Editing a minibinder against an acetolactate synthase small subunit

The starting design was a 72-residue minibinder, and its target was the acetolactate synthase small subunit of a Clostridiales bacterium, possibly just one domain of it.

Target: MKHTIVARVDNKPGVVSRISGLFTRRGYNIESLVTSVTGDPGVYHLTILVIGSEQEVELLINQLGRIMEVIDVHNVNEFAHVVRELMLIKVSCPVDKRSEILSLADILKCRVVGIGTDSAVFEITGDESKLDTIIRSFEPMGIMEIVRSGAIAIARD

Starting design: SNLILVIRLPDITLTILAPLSPEDAERIRRYVREVVDALRESDDDLSEQQIYQAAFFKGIELAIELIAENNQ

A model of the two together, with the target as the first chain:
């Protein structure tokens, strides 16, 4: 089962190593780790996609919350969050099929961010279900490359 | 300016959203690979997943150091 955990961390010496130790020694499986700057110097935002049971994730959150420099840590299901993932997808796009491919991208609400001689790059943001649908829709055209950021989340309030 | 650095390893992805130069982003990518290689050669009983996770946290540490240096 996948769980999205968000944390704000005040980066003092040793704090990232202590967080790393929880995942390494306790055997938590991370699928995606997104780190971003915030508006406060020295404070960083972590979005962690963890594979585990509800009980394992609850223990992890409690362990993270005991670290003094972890300002807050939550599962995104505790209260309302906005969750998004960015994807860039490069699709084979020869001139004779370009109109068809661009029409499909428009139907799927993908933004064109690059057009090469025989390729096109699309930008999409959404949840996992939306991104998976877009990947499947472009598979018949020939997918050259996919880059996904991993999910980020922010409390709605 | 702002950069999206994505590092993909089997079954795990690290993303850093930060004001990093392309040179600093490449330095972070290289360091993560070096840590993976070093941990594989160690005598520790680490799984590949544990190695990748540890290397990613090391990548975060370097990124934060570089961001702090660039703000001076």
């Amino acid at each position: 089962m996948k769980h999205t955990i968000v944390a704000r961390v005040d980066n003092k010496p040793g704090v990232v190593s202590r967080i790393s130790g929880l995942f390494t020694r306790r055997g938590y499986n991370i699928e995606s780790l997104v780190t971003s700057v915030t508006g406060d110097p020295g404070v960083y935002h972590l979005t962690i996609l963890v594979i585990g049971s509800e009980q394992e994730v609850e223990l992890l959150i409690n362990q993270l919350g005991r670290i003094m420099e972890v300002i807050d840590v939550h599962n995104v299901n505790e209260f309302a969050h906005v969750v998004r993932e960015l994807m860039l997808i490069k699709v084979s796009c020869p001139v004779d099929k370009r109109s068809e491919i661009l029409s499909l991208a428009d139907i799927l609400k993908c933004r064109v961010v690059g057009i090469g001689t025989d390729s096109a790059v699309f930008e999409i943001t959404g949840d996992e279900s939306k991104l998976d649908t877009i990947i499947r829709s472009f598979e018949p055209m020939g997918i050259m490359e996919i880059v996904r950021s991993g999910a980020i989340a922010i409390a709605r309030d | 300016s702002n950069l999206i650095l994505v590092i993909r390893l089997p079954d795990i992805t690290l993303t850093i959203l930060a004001p990093l130069s392309p040179e600093d982003a490449e330095r972070i990518r290289r360091y993560v690979r070096e840590v993976v290689d070093a941990l594989r050669e160690s005598d520790d009983d680490l799984s590949e997943q544990q190695i990748y996770q540890a290397a990613f946290f090391k990548g975060i540490e370097l990124a934060i150091e570089l961001i702090a240096e660039n703000n001076q």

The binder's second strand paired with the target's E31–V37 strand through backbone hydrogen bonds. Its second helix lay alongside, setting F57 against the target's V16–T24 helix. Every structure and binding effect described here was computed, not measured. Each variant was built on the best design so far, called the template, and compared with it.

1. P19L replaced a loop proline that rested on target V37. The variant was predicted to underperform the template by a wide margin. Leucine found no steady partner, although binder L17 picked up target I152. Proline's rigid ring may hold the loop in place at the end of the strand.

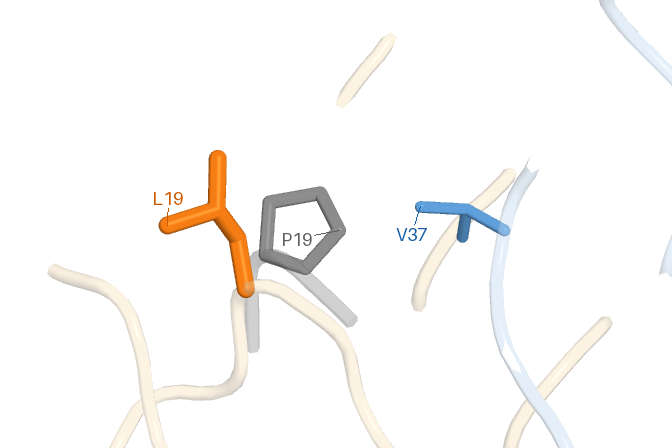
P19L beside target V37, with the old side chain in gray, the new one in orange and target residues in blue. Throughout, dashed lines are the polar contacts of just the one model drawn; the text counts only contacts that most of the models share.

2. I12V shortened a strand residue that lay against target I30 and E31. In this binder, the edit sharply reduced predicted binding. Valine touched both residues too, so the contacts leave the loss unexplained.

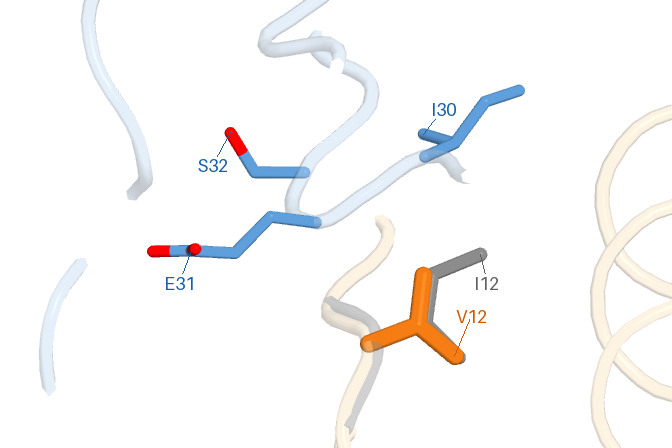
I12V with target I30, E31 and S32.

3. A18E put an acid where alanine had grazed target V37. Taken on its own, it appeared to strongly disfavor binding in the model. Glutamate met target S36 and V37 and hydrogen-bonded to the V37 backbone, but binder L17 and P19 lost their links to V37, and binder V6 left target V147. The new contacts probably came at the expense of the strand pairing.

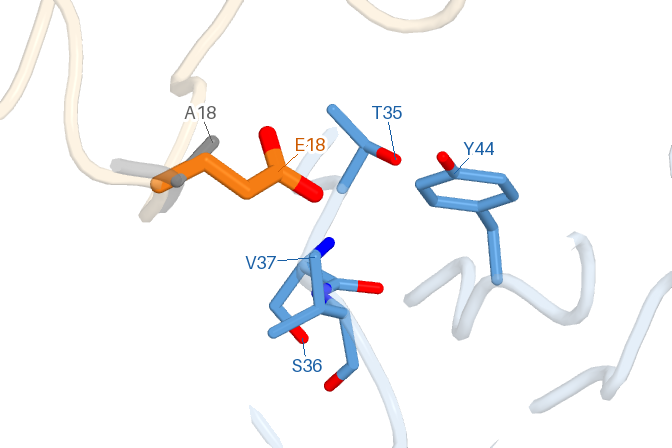
A18E near target S36, V37 and Y44.

4. L17S changed a leucine that touched target V34 and S36 and paired with the backbone of T35 and V37. Predicted binding went steeply downward. Serine kept the backbone bonds and S36 but lost V34, suggesting that nonpolar bulk matters here as well as pairing.

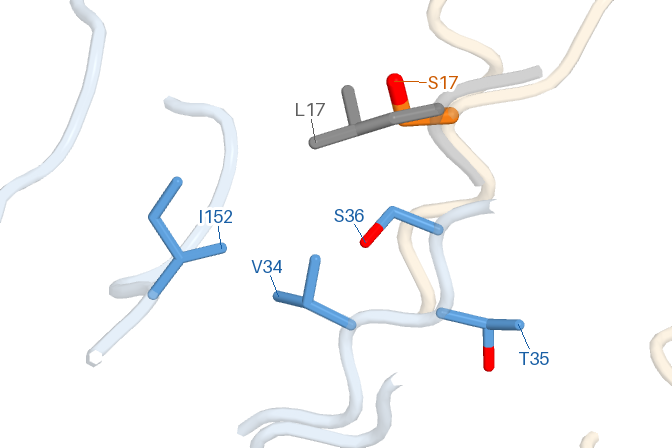
L17S with target V34, T35, S36 and I152.

5. E61R reversed the charge of a helix residue that leaned on target V16 and hydrogen-bonded to target S17. Against the template, modelled binding was far weaker. No reliable pose emerged. Arginine's length or positive charge may suit the start of this target helix poorly.

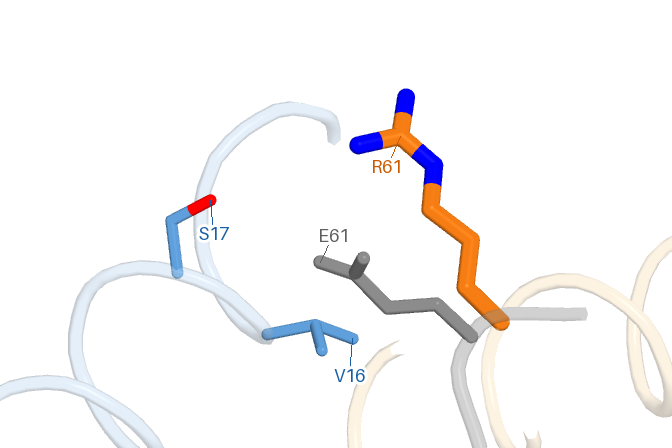
E61R beside target V16 and S17.

6. F57Y added a hydroxyl to the ring nestled among target V16, I19, S20, F23, I30 and L33. This variant was predicted to fall far short of the template. It could not be placed with confidence, plausibly because the largely nonpolar pocket offers a hydroxyl neither room nor a partner.

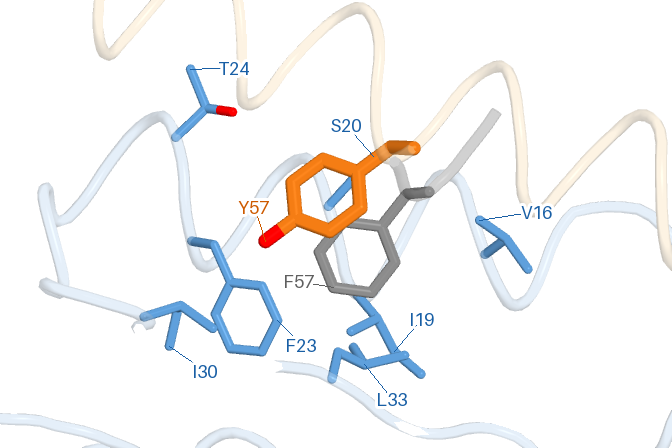
F57Y among target V16, I19, S20, F23, I30 and L33.

7. L17I swapped the leucine over target V34 and S36 for its isomer. In this binder, the edit boosted predicted binding, and the variant became the template. The contacts were unchanged and do not explain the gain. Isoleucine keeps the bulk that serine lacked, and its beta-branching may favor the strand shape.

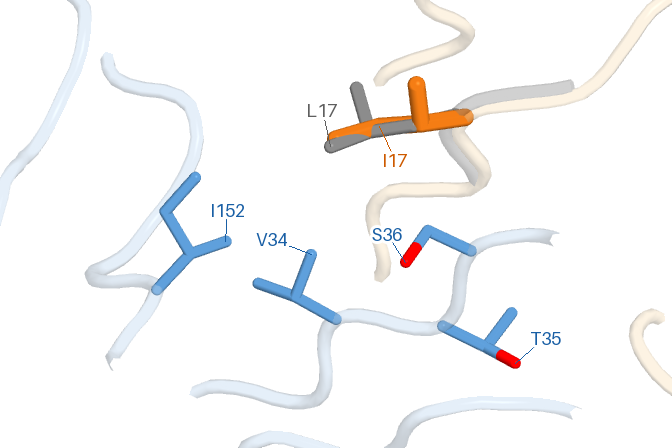
L17I with target V34, T35, S36 and I152.

8. I12V, now on the L17I template, again trimmed the side chain touching target I30 and E31. By itself, it appeared to disfavor modelled binding, plainly though less severely than before. Both contacts again survived, so a looser fit from the missing carbon is only a guess.

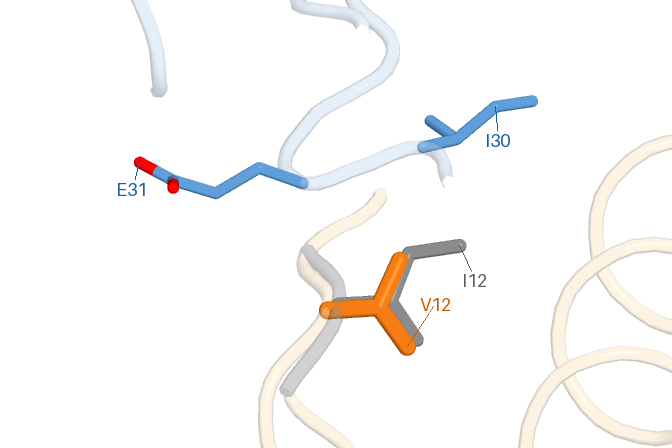
I12V with target I30 and E31.

9. A68D placed an acid at a helix position with no lasting target contact. Predicted binding showed no clear movement, and the edit was not kept. Aspartate only brushed target Y44, and its charge probably stayed in solvent.

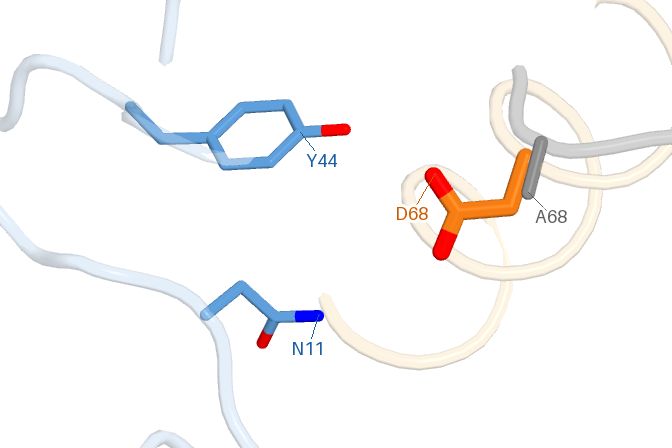
A68D near target N11 and Y44.

10. L14E introduced a charge where leucine had packed against target L33. Compared with the template, computed binding was much weaker. The variant had no dependable pose. Burying a carboxylate against leucine would be costly, which is the likely reason.

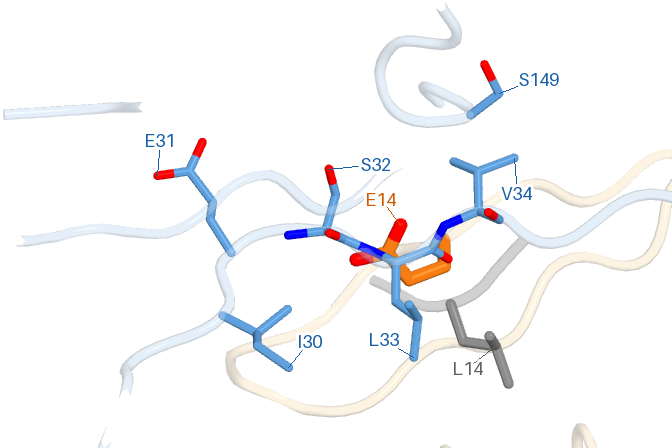
L14E laid onto the earlier design's pose, near target I30, L33 and V34.

11. V6N made a first-strand valine polar where it touched target V147. The variant was predicted to underperform the template. Asparagine merely skimmed target V147, R148 and S149. Binder T13 gained target S32, while binder I17 lost target V34. The amide may have disturbed local packing.

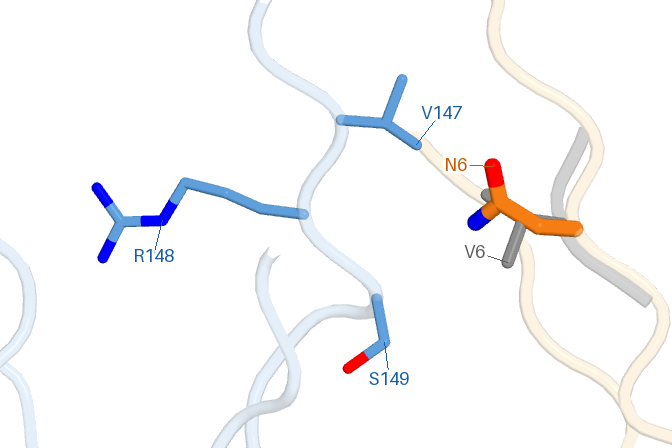
V6N beside target V147, R148 and S149.

12. P19Y put an aromatic ring in place of the proline on target V37. In this binder, it greatly reduced predicted binding. Like leucine, tyrosine made no stable contact, which suggests that proline's shape counts for more than size.

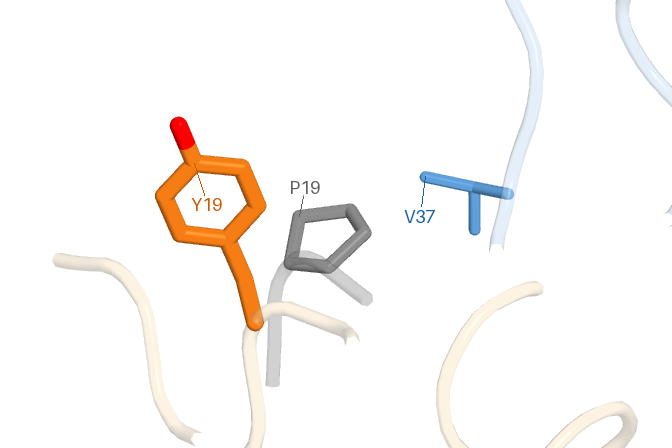
P19Y beside target V37.

13. I12N exchanged the isoleucine against target I30 and E31 for an amide. Taken alone, it appeared to weigh heavily against binding in the model. No trustworthy pose was found. Together with the valine results, this suggests the site needs both isoleucine's size and its nonpolar character.

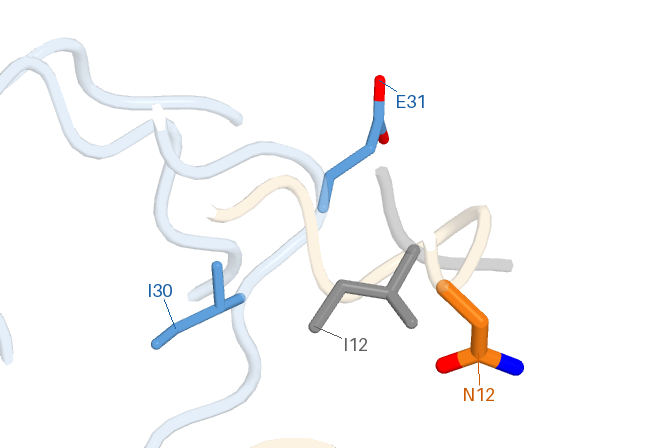
I12N laid onto the earlier design's pose, beside target I30 and E31.

14. F57M put a flexible chain in place of the ring that spanned the target's helix and its I30 and L33. Predicted binding moved sharply downward. Methionine kept target V16, I19, S20 and F23 but missed I30 and L33. Binder Q53 and E61 lost hydrogen bonds to the backbone of target I30 and S17, respectively, and binder I60 left target V16. With tyrosine also faring badly, the pocket seems to call for an unsubstituted ring.

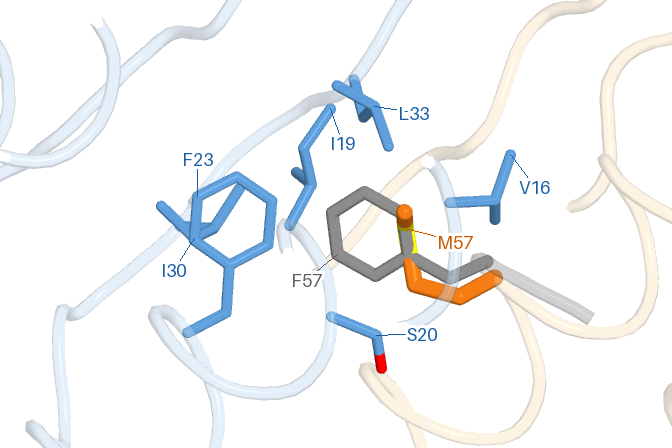
F57M among target V16, I19, S20, F23, I30 and L33.

15. I64W enlarged a helix residue that touched target N11 and Y44. Against the template, modelled binding was stronger, and this variant took its place. Tryptophan kept both partners, reached target V9 and V16, and hydrogen-bonded to target T35 and, through a backbone bond, Y44. Binder F56 and I67 gained target L33 and V37, respectively, while binder V6, I17 and I60 lost target V147, V34 and V16. The indole probably filled spare room while also supplying a hydrogen-bond donor.

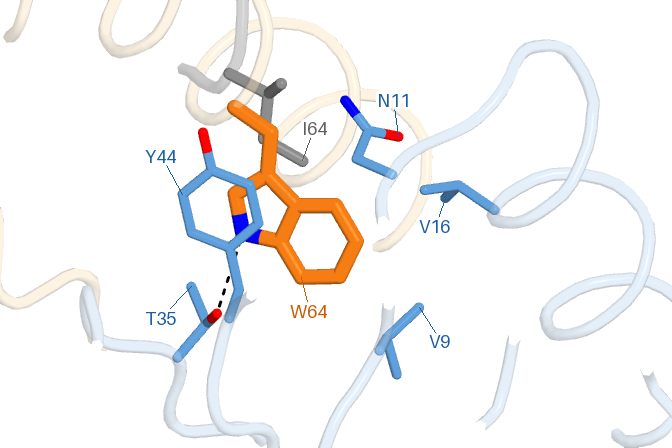
I64W among target V9, N11, V16, T35 and Y44.

16. Q53N shortened a glutamine that rested on target I30 and hydrogen-bonded to the backbone of Y28 and I30. The variant was predicted to roughly match the template and was set aside. Asparagine lost the I30 bond but kept the other contacts, and binder V6 regained target V147. A shorter amide apparently suffices.

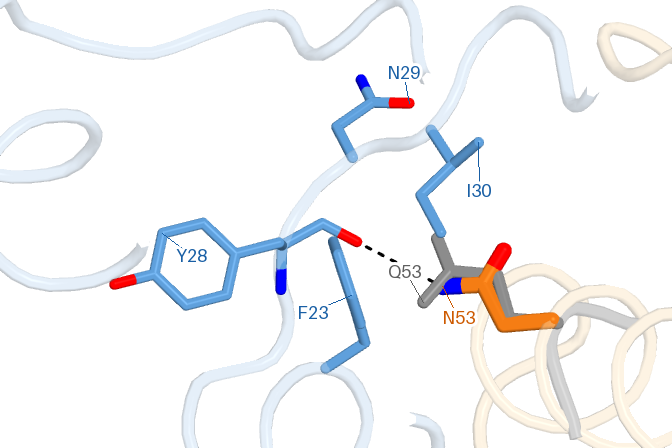
Q53N with target F23, Y28, N29 and I30.

17. A68E lengthened an alanine that by now grazed target Y44. In this binder, it left predicted binding essentially unaltered and was not carried forward. Glutamate packed against target Y44 and hydrogen-bonded to both it and N11. As with aspartate, the site seemed indifferent, perhaps because exposed hydrogen bonds merely replace those to water.

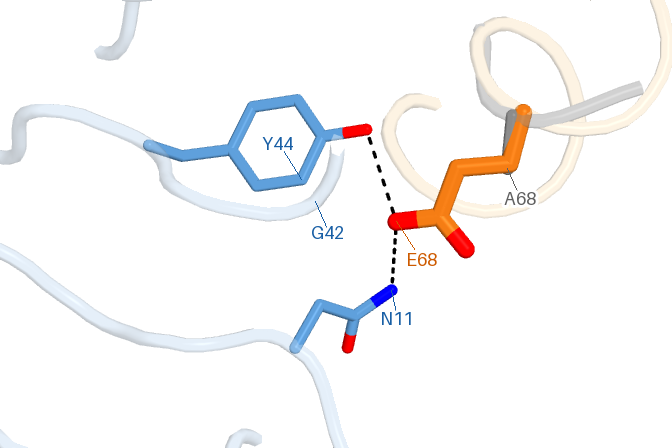
A68E near target N11, G42 and Y44.

18. Q50E charged a glutamine that made only glancing contact with target T24 in this template. On its own, it appeared neutral for modelled binding, so the template stood. Glutamate touched T24 just as lightly, and binder V6 again met target V147. The position is probably too peripheral for this charge to matter.

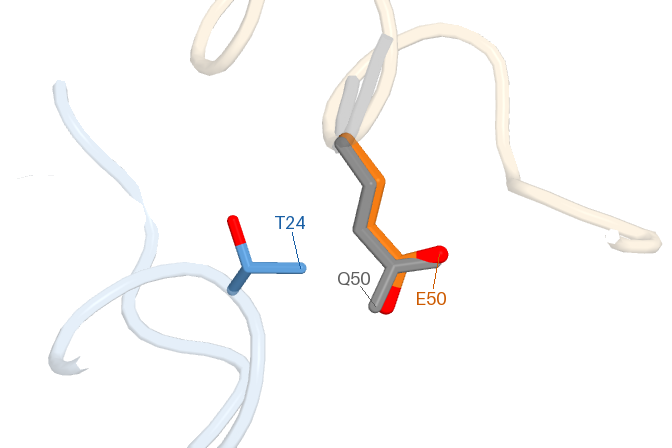
Q50E beside target T24.

The best design overall was L17I+I64W, which had a confidently modelled interface and was predicted to bind far better than the start.

Final design: SNLILVIRLPDITLTIIAPLSPEDAERIRRYVREVVDALRESDDDLSEQQIYQAAFFKGIELAWELIAENNQ

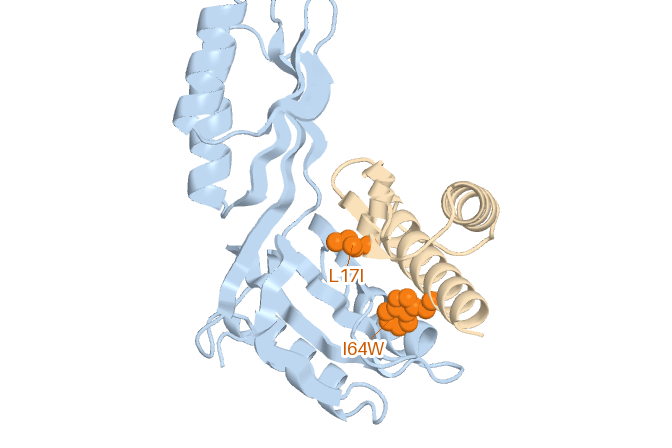
The final complex, with the target in pale blue, the binder in pale orange and the side chains that differ from the start as orange spheres.

The predictions favor a binder that pairs its backbone with target E31, L33, T35 and V37, here through positions 13, 15 and 17. Along that strand, they favor isoleucine at 12 against target I30, leucine at 14 against target L33, isoleucine at 17, alanine over glutamate at 18 and proline at 19 against target V37. Nearby, valine did better than asparagine at binder position 6.

On the binder's helix, they favor phenylalanine at 57 to bridge the target's helix and strand, tryptophan at 64 among target V9, N11, V16, T35 and Y44, and glutamate over arginine at 61. Either amide served at 53, while 50 and 68 accepted acids without benefit. The edits to avoid, by these predictions, are those that shrink the nonpolar anchors, make them polar or remove the loop proline. Extra hydrogen bonds at the rim did not by themselves improve predicted binding.